Signal peptidase I, here from Actinomycetes, is the membrane-anchored protease that removes signal peptides from exported proteins. The binder is a minibinder of 84 residues.

Target sequence: MTVARVAGALLATSIAAGWWLHRRFVVVTVLGESMVPTFAHGDRVLVRRVRLARARAGDVVVAAWGVPEPGGPFPRTIEKPTPGRPSTLAPWMVKRLVAGPGDAVPEVVRPTVPDREVPPGRFLLLGDNVAASADSRVRGYAHAEYLLGVVVSRLPR

Starting design: MDPDDIEDFYDSRYELIRDRRRELGLDDDDDDLTLPAADDDYLFRRFLRSAGPRFDVGRLAARHPGELRFILSPDLFEEAERAA

The two are predicted to dock like this:
Amino acid sequence: MTVARVAGALLATSIAAGWWLHRRFVVVTVLGESMVPTFAHGDRVLVRRVRLARARAGDVVVAAWGVPEPGGPFPRTIEKPTPGRPSTLAPWMVKRLVAGPGDAVPEVVRPTVPDREVPPGRFLLLGDNVAASADSRVRGYAHAEYLLGVVVSRLPR
Amino acid sequence: MDPDDIEDFYDSRYELIRDRRRELGLDDDDDDLTLPAADDDYLFRRFLRSAGPRFDVGRLAARHPGELRFILSPDLFEEAERAA
């Protein structure tokens, strides 16, 4: 009886911890060269789901470009994720968050946006591999509602 | 040239992501812990492979240079323009 109760408690705790981790973390596979040399094509990274207020300049993040207008450049629309889970088909990408709300707009982005400081709910993304990155230099602001989270570690291949 | 040829790329993007998931060994809809994050360059190159050698990337670049400059990295955009 006591052994069966301990085994049941361990199983329940393990299921709860697994569910909590599933809700907080996601593994993302990097496809493309825009973050070389920091991340290479095929790298897997562990991402903690966070809102923009918890991200800081210098963090590597996973986000999608919110395109509110139909018929605009890609990515044009981010499909709403399944309830409780991020969409696996959204055009997620890995970039470096270089400026968030209240930060100065970097010089390389200054021609693209009108502000001197990043407005609320907005952030700026650059790939570490300039020549291979389509990012805020041309696209301007990313939107807080399309931030998935911050990269916390690289995983073994 | 079909005025919707860049639209073919936009329409295909979700299928390209789904195809890559399958190539990585990921299930269609139940591996919520694993997501592909694909640069637009990567997706565009896969689109060209899927469209086949008949697709004229140079003509696409000649007709939609502003849109491709917005979508593609500087290196890939210049590559597409040289094909024009």
């Amino acid at each position: 009886m006591t052994v069966a109760r301990v085994a049941g408690a361990l199983l329940a705790t393990s299921i709860a911890a697994g569910w909590w981790l599933h809700r907080r973390f996601v593994v993302v596979t990097v496809l493309g060269e825009s973050m070389v040399p920091t991340f290479a094509h095929g790298d897997r990274v562990l991402v903690r789901r966070v809102r923009l207020a918890r991200a800081r300049a210098g963090d590597v993040v996973v986000a999608a470009w919110g395109v509110p207008e139909p018929g605009g450049p890609f990515p044009r629309t981010i499909e709403k994720p399944t309830p409780g889970r991020p969409s696996t088909l959204a055009p997620w990408m890995v970039k470096r968050l270089v400026a968030g709300p209240g930060d100065a707009v970097p010089e390389v982005v200054r021609p693209t946006v009108p502000d001197r400081e990043v407005p609320p709910g907005r952030f700026l993304l650059l790939g570490d591999n300039v020549a291979a990155s389509a990012d805020s230099r041309v696209r301007g602001y990313a939107h807080a509602e399309y931030l998935l989270g911050v990269v916390v570690s690289r995983l073994p291949r | 040239m079909d005025p919707d040829d860049i639209e073919d790329f936009y329409d295909s993007r979700y299928e390209l992501i789904r195809d890559r998931r399958r190539e990585l060994g990921l299930d269609d809809d139940d591996d919520d812990l694993t997501l592909p994050a694909a640069d637009d360059d990567y997706l565009f190159r896969r689109f060209l492979r899927s469209a086949g050698p008949r697709f004229d990337v140079g003509r696409l670049a000649a007709r939609h240079p502003g849109e491709l400059r917005f979508i593609l990295s500087p290196d890939l955009f210049e590559e597409a323009e040289r094909a024009a």

The starting design is mostly helical, with one short strand. That strand, Leu35 to Ala38, pairs backbone to backbone with the target's Val27, Thr29, Leu31 and Trp92. On one side, helix 1 rests Tyr14 and Ile17 on the target's Leu89. Just past the strand, Asp39 and Asp40 form salt bridges with the target's Lys95 and Arg139. At the far end, Phe70 to Asp75 sit against the target's Ala131 to Ser133 and Arg139.

Everything here, poses and verdicts alike, comes from a computer model; nothing was measured at the bench. Each candidate mutates the best design so far and replaces it only if predicted to be better.

## Candidate 1: helix 1, strand and helix 4

The R18M + L33K + L35T + I71M variant's predicted grip on the target is looser than before, so the starting design remains the best design so far. Leu33 packed on the target's His22 and bonded to Val27 through its backbone; Lys33 has no steady contact. Thr35 keeps the strand pairing but leaves the target's Val26, Pro86 and Thr88. Met71 loses a backbone hydrogen bond to Arg139, while Met18 gains Pro86. The whole pose also shifts. Swapping leucines for polar side chains probably suits this greasy surface poorly.

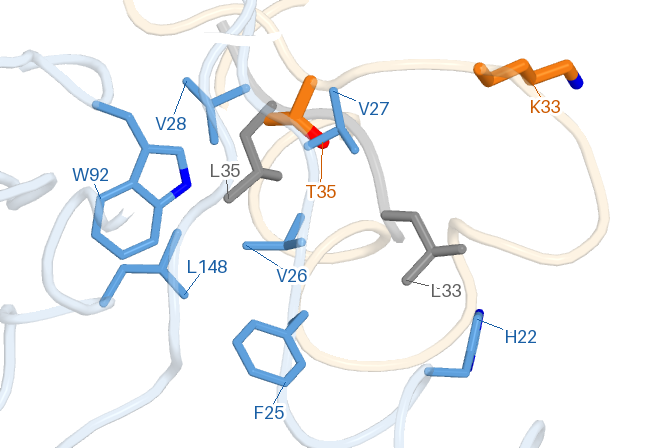
L35T and L33K near the target's His22, Val27 and Trp92, with old side chains gray, new ones orange and target residues blue. Throughout, dashed lines are the polar contacts of just the one model drawn; the text counts only contacts that most of the models share.

## Candidate 2: two acidic positions

The D40Y + E67Y variant is set against the best design so far, and its predicted binding is far inferior; the starting design stays. Asp40, on helix 2, formed a salt bridge with the target's Arg139, and Glu67, on helix 4, formed one with Arg76. The model settles on no reliable pose for the variant, so its new contacts can't be read. Tyrosine is bulkier and has no negative charge to offer either arginine, which may contribute.

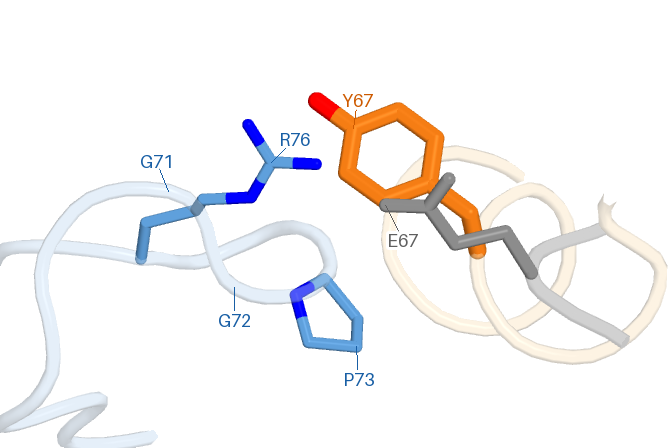
E67Y beside the target's Arg76 and Pro73, with the variant laid onto the earlier design's pose.

## Candidate 3: strand and helix 4 loop

With L35Q + L72Y, the binder likely ranks far below the best design so far, which is unchanged. Leu35 sat on the target's Val26, Pro86 and Thr88, while Leu72 only grazed Ala134. Again the predicted pose is too uncertain to show what replaces them. A polar glutamine is probably a poor substitute for leucine on this largely apolar patch, though L72Y may matter too.

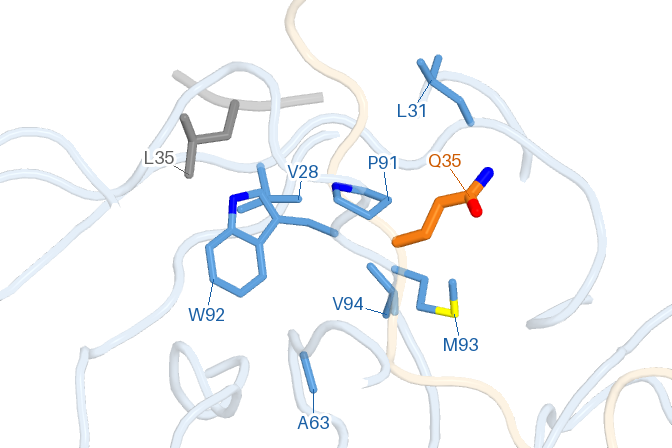
L35Q near the target's Val28, Trp92 and Met93, with the variant laid onto the earlier design's pose.

## Candidate 4: strand and helix 5

Note on P36V + D75R: the pair is predicted to improve affinity for the target, and both mutations are carried forward. Pro36 only brushed its neighbors; Val36 packs on the target's Leu31. Arg75 keeps what Asp75 had, a backbone pairing and packing with Ala131. Leu35 gains Trp92, while Arg20 and Leu24 lose their packing on Leu31 and Thr29. The new apolar contact at 36 may help; the contacts don't show what Arg75 adds.

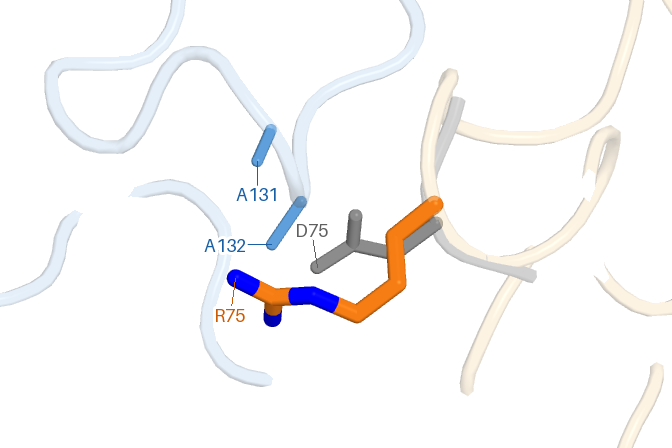
D75R beside the target's Ala131 and Ala132.

## Candidate 5: the far end

Against the target, the I71W + P74Y variant is expected to perform far worse than the best design so far, which stays in place. Trp71 loses Ile71's backbone hydrogen bond to the target's Arg139, and Tyr74 loses Pro74's packing on Ala131. Farther away, Asp39 gives up its backbone pairing with Leu31 and its hydrogen bond to the backbone of Glu33. Helix 1 regains Leu31 and Thr29. Two large aromatics may simply be too bulky for this end.

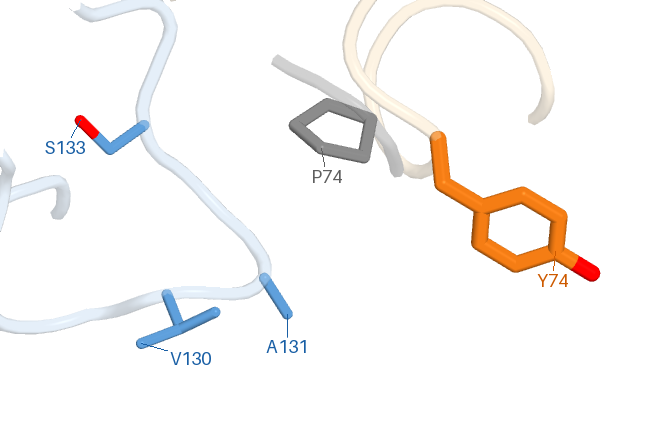
P74Y near the target's Val130, Ala131 and Ser133.

## Candidate 6: small strand residues

Let's talk about R21H + A37L + A38Y + E67F. The model expects this set to hurt binding badly, so nothing carries forward. Leu37 reaches more of the target, adding Val28, Val62 and Val94, yet loses one of Ala37's backbone pairings, the one with Leu31. Tyr38 keeps Ala38's contacts, His21 stays on Thr88, and position 67 touches nothing before or after. Asp39 also loses its pairing with Leu31. Added bulk in the strand may disturb that pairing.

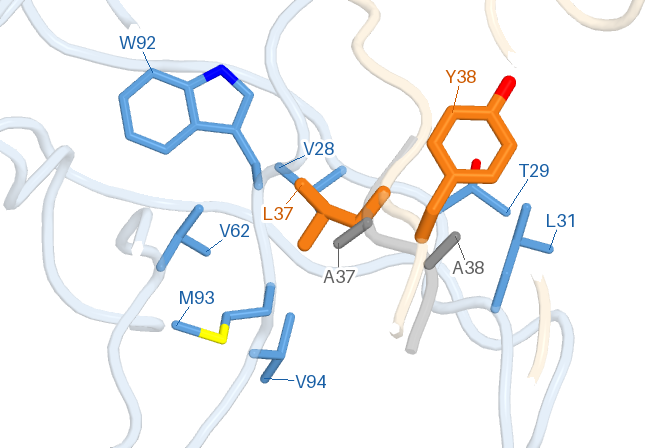
A37L and A38Y near the target's Leu31, Val62, Trp92 and Val94.

## Candidate 7: four scattered positions

The R13Q + L24F + L35I + S73R variant's grip on the target is predicted to be much looser than before; the best design so far holds. Arg13 packed on the target's Pro91, Leu24 grazed Thr29, and Leu35 covered Thr88 and Trp92. Ser73 used its side chain to hydrogen-bond to the backbone of Ala131. With no trustworthy pose, the replacements can't be traced. Arginine is far larger than serine, which may be one problem among several.

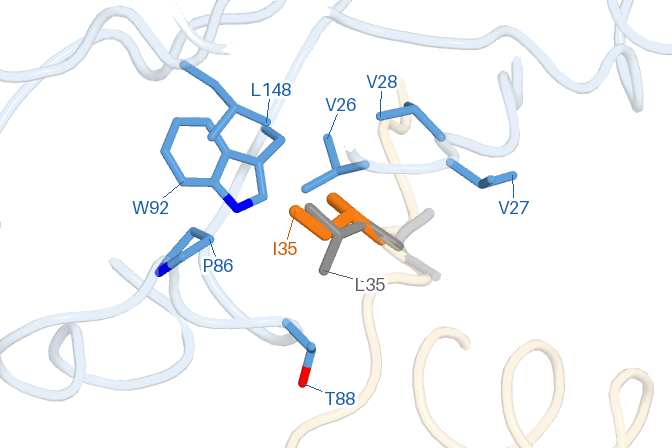
L35I near the target's Val27, Pro86, Thr88 and Trp92.

## Candidate 8: helix 4 and its loop

The I71V + S73I variant is set against the best design so far, and its modelled binding is inferior, so neither mutation is kept. Val71 loses the backbone hydrogen bond to the target's Arg139. Ile73 still packs on Ala132 and Ser133 but loses the bond to Ala131, and neighboring Arg75 lets go of Ala131 too. Isoleucine's side chain cannot hydrogen-bond, a likely part of the cost.

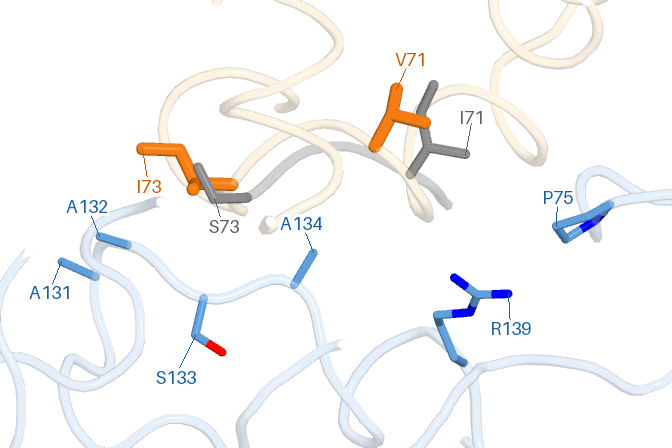
S73I and I71V near the target's Ala131, Ser133 and Arg139.

## Candidate 9: strand edge and helix 4

With V36L + D39T + F70W + I71E, the binder likely ranks far below the best design so far, which remains unchanged. Thr39 keeps the backbone pairing with the target's Leu31 but loses Asp39's salt bridge with Lys95 and its hydrogen bonds to Glu33 and Ser34. Glu71 swaps a backbone bond for a salt bridge with Arg139. Trp70 trades Pro73 and Val138 for Phe74, and Leu36 adds Thr29. Neutral threonine cannot answer Lys95's charge, a plausible contributor.

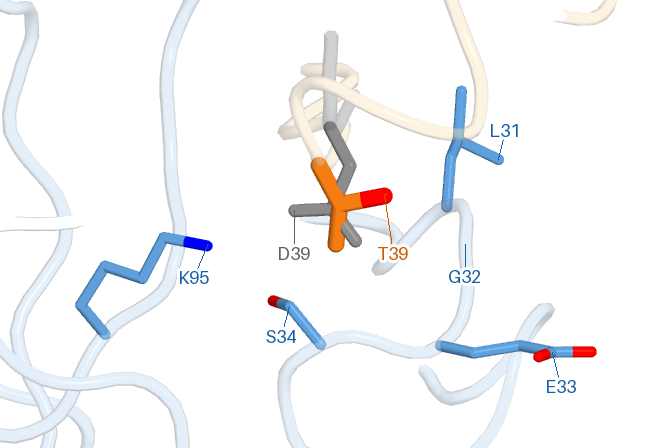
D39T near the target's Gly32, Glu33, Ser34 and Lys95.

## Candidate 10: strand and far loop

Note on L35T + S73Q: the pair is predicted to weaken affinity for the target strongly, and it is dropped. Thr35 keeps the backbone pairing and Trp92 but loses Thr88, picking up Val28. Gln73 touches only Ala132, without Ser73's bond to Ala131. Ile71 and Arg75 lose their contacts with Arg139 and Ala131, though Arg20 and Leu24 regain theirs on Leu31 and Thr29. Threonine's smaller, more polar side chain may cover this patch less well.

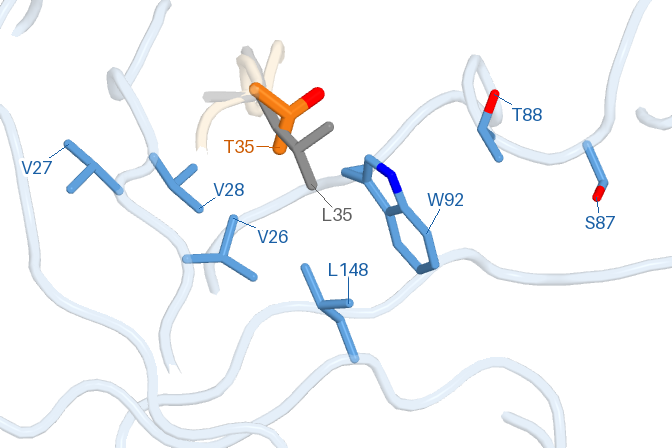
L35T near the target's Val28, Thr88 and Trp92.

## Candidate 11: aromatics at the strand

Against the target, the T34W + L35Y + Y42A + R75V variant is expected to perform about on par with the best design so far, which therefore stays. Trp34 packs on the target's Val27 and Arg44, and Tyr35 spreads over Val26, Pro86 and Leu148 while keeping the strand pairing. Ala42 loses Tyr42's packing on Leu31 and His41. Val75 keeps Arg75's contacts. The gains from larger aromatics may offset the loss at 42.

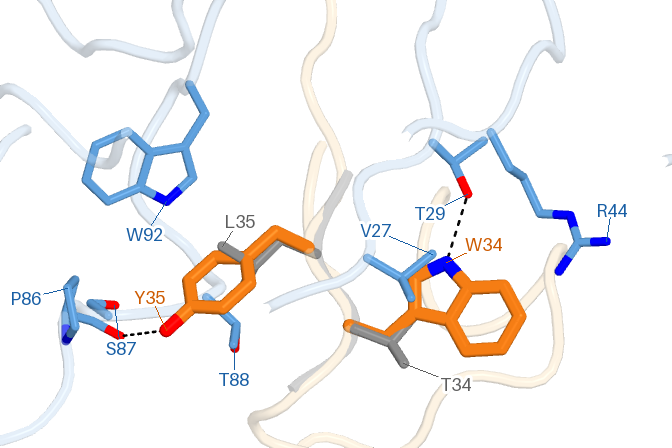
L35Y and T34W near the target's Val27, Arg44, Pro86 and Trp92.

## Candidate 12: both ends together

Let's talk about R13K + L33I + S73N + R75M. The set is predicted to hurt binding, and the best design so far is kept. Lys13 still packs on the target's Pro91. Ile33 leaves His22 and the backbone of Val27 for Arg85 and Pro86. Asn73 packs on Ala131 to Ser133 but lacks Ser73's hydrogen bond, and Met75 keeps only the backbone pairing. Ile71 loses Arg139. Asparagine is polar like serine but larger, which may matter here.

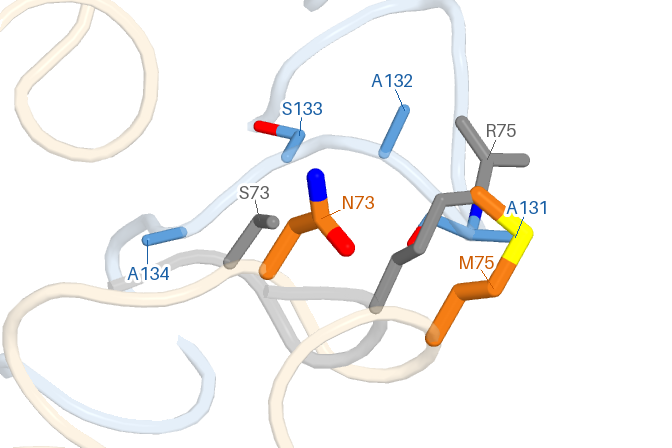
S73N and R75M near the target's Ala131, Ala132 and Ser133.

## Candidate 13: leading into the strand

The L33F + T34E + V36I + H64D variant's grip on the target is predicted to be tighter than before, and all four mutations are carried forward. Glu34 packs on the target's Val27 and forms a salt bridge with Arg44, where Thr34 barely reached. Ile36 keeps Val36's place on Leu31. Phe33 gives up His22 and the Val27 backbone bond, only grazing Val26; position 64 touches nothing either way. The new charge pairing is a likely contributor, but the four mutations aren't separated.

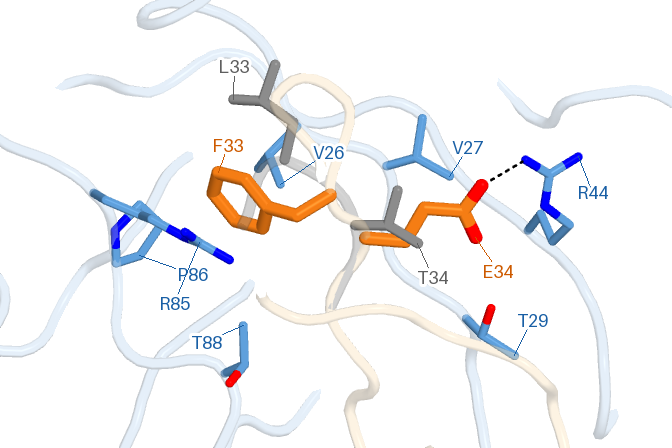
L33F and T34E near the target's Val26, Val27, Arg44 and Pro86.

## Candidate 14: loop and helix 2

The D32P + D40S variant is set against the best design so far, and its predicted binding is nearly indistinguishable; the best design so far stays. Pro32 gains packing on the target's His22, Arg85 and Pro86. Ser40 replaces the salt bridge with Arg139 by a hydrogen bond. Elsewhere, Arg13 loses Pro91 and Arg75 loses a salt bridge with the target's Glu33. Serine is neutral but still polar, which may soften the loss of charge.

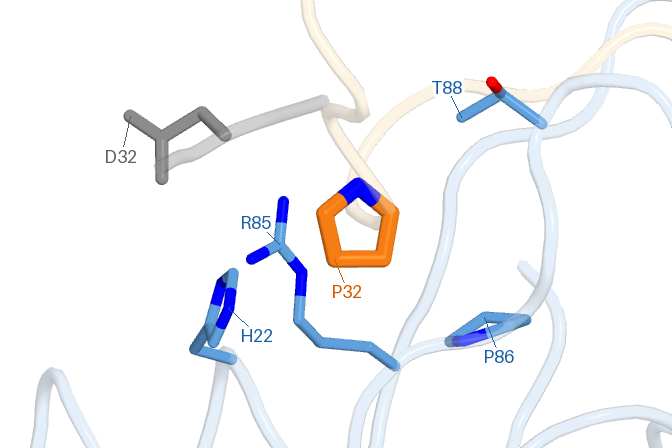
D32P near the target's His22, Arg85 and Pro86, with the old binder laid onto the new pose.

## Candidate 15: helix 1 and strand

With R13F + D30Y + E34D + L35F, the binder likely ranks far below the best design so far, which is retained. Phe13 loses the target's Pro91. Asp34 keeps the salt bridge with Arg44 but not the packing on Val27. Phe35 keeps the strand pairing, trading Pro86 and Thr88 for Gly84 and Leu148. Tyr30 only grazes Arg85, as Asp30 did. Ser73 also loses its bond to Ala131. Aspartate is shorter than glutamate, which may explain the lost Val27 contact, but not the whole drop.

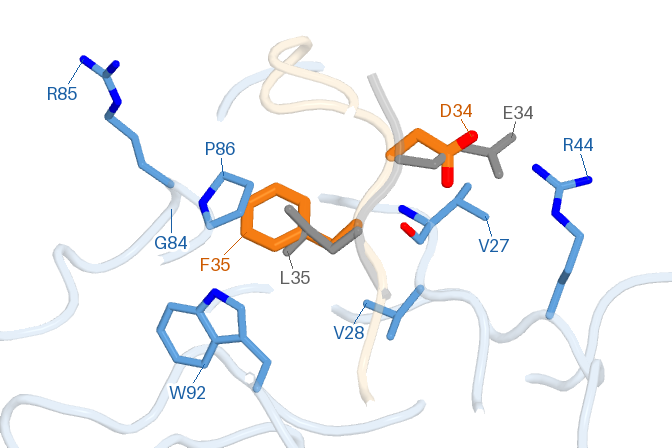
L35F and E34D near the target's Val27, Arg44, Gly84 and Trp92.

## Candidate 16: strand and far end

Note on F33V + I36Y + R69F + P74F: the set is predicted to weaken affinity for the target severely, and none of it is kept. Ile36 packed on the target's Leu31 and Pro74 on Ala131, while Phe33 and Arg69 only grazed Val26 and Val138. The model offers no dependable pose, so the new contacts are unknown. Tyrosine and phenylalanine are much larger than the residues they replace at 36 and 74, a possible source of trouble.

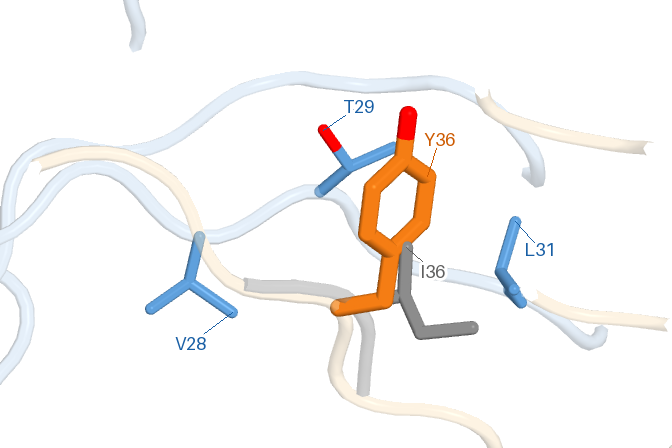
I36Y near the target's Val28, Thr29 and Leu31.

## Candidate 17: helix 1

Against the target, the I17L + R20V variant is expected to perform about on par with the best design so far, which is left unchanged. Leu17 stays on the target's Leu89 but loses Pro91. Val20 grazes Leu31 just as Arg20 did, and Tyr10 loses Pro75. Leucine and isoleucine are similar in size and greasiness, which probably limits the effect.

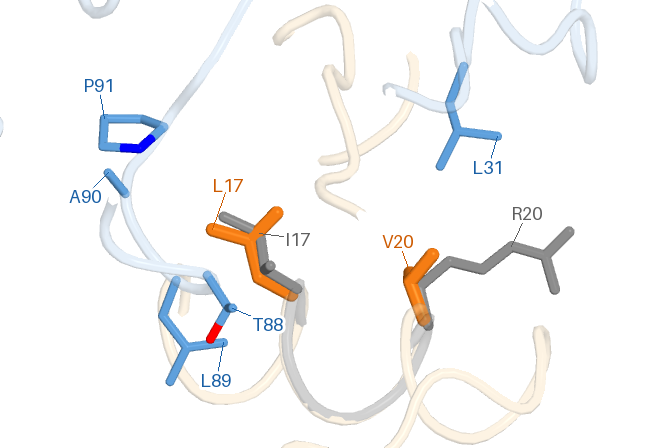
I17L and R20V near the target's Leu31, Leu89 and Pro91.

## The final design

The overall best is candidate 13, which differs from the start by L33F, T34E, P36I, H64D and D75R. It is predicted to bind far better than the starting design.

Final design: MDPDDIEDFYDSRYELIRDRRRELGLDDDDDDFELIAADDDYLFRRFLRSAGPRFDVGRLAARDPGELRFILSPRLFEEAERAA

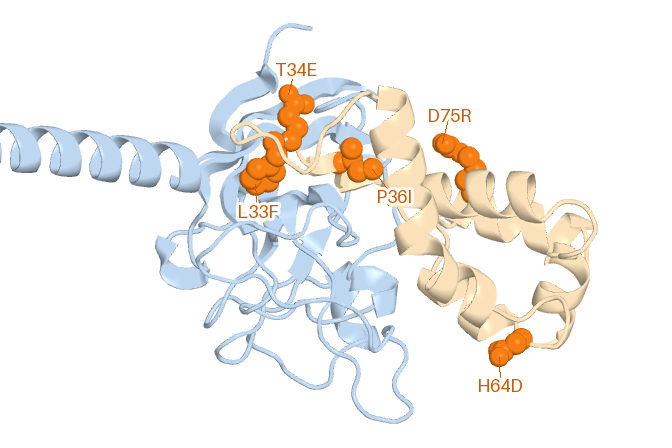
The whole final complex, with the target pale blue, the binder pale orange and the side chains that differ from the start shown as orange spheres.

## What this target wants from a binder

The predictions favor a strand that pairs with the target's Val27 to Leu31 and with Trp92. At 35, leucine serves well and tyrosine is tolerated in company; threonine, glutamine, isoleucine and phenylalanine all appear in weaker candidates. At 36, valine and then isoleucine sit in the improved designs, while leucine and tyrosine appear in poorer ones. Small alanines at 37 and 38 look safest, though their only test was a joint one.

Around the strand, charge matters. Glutamate at 34 can meet the target's Arg44, and aspartate at 39 answers Lys95. At 40, aspartate pairs with Arg139, though serine seems acceptable. At the far end, Ser73 bonds to the backbone of Ala131, and every replacement tried there comes with a weaker prediction. The same holds for Ile71 and Pro74, so large aromatics are best avoided at those two. Position 75 is more forgiving: arginine and valine both fit good designs.

Most of these mutations were tested in groups, so each lesson is a lead to test alone, not a settled rule.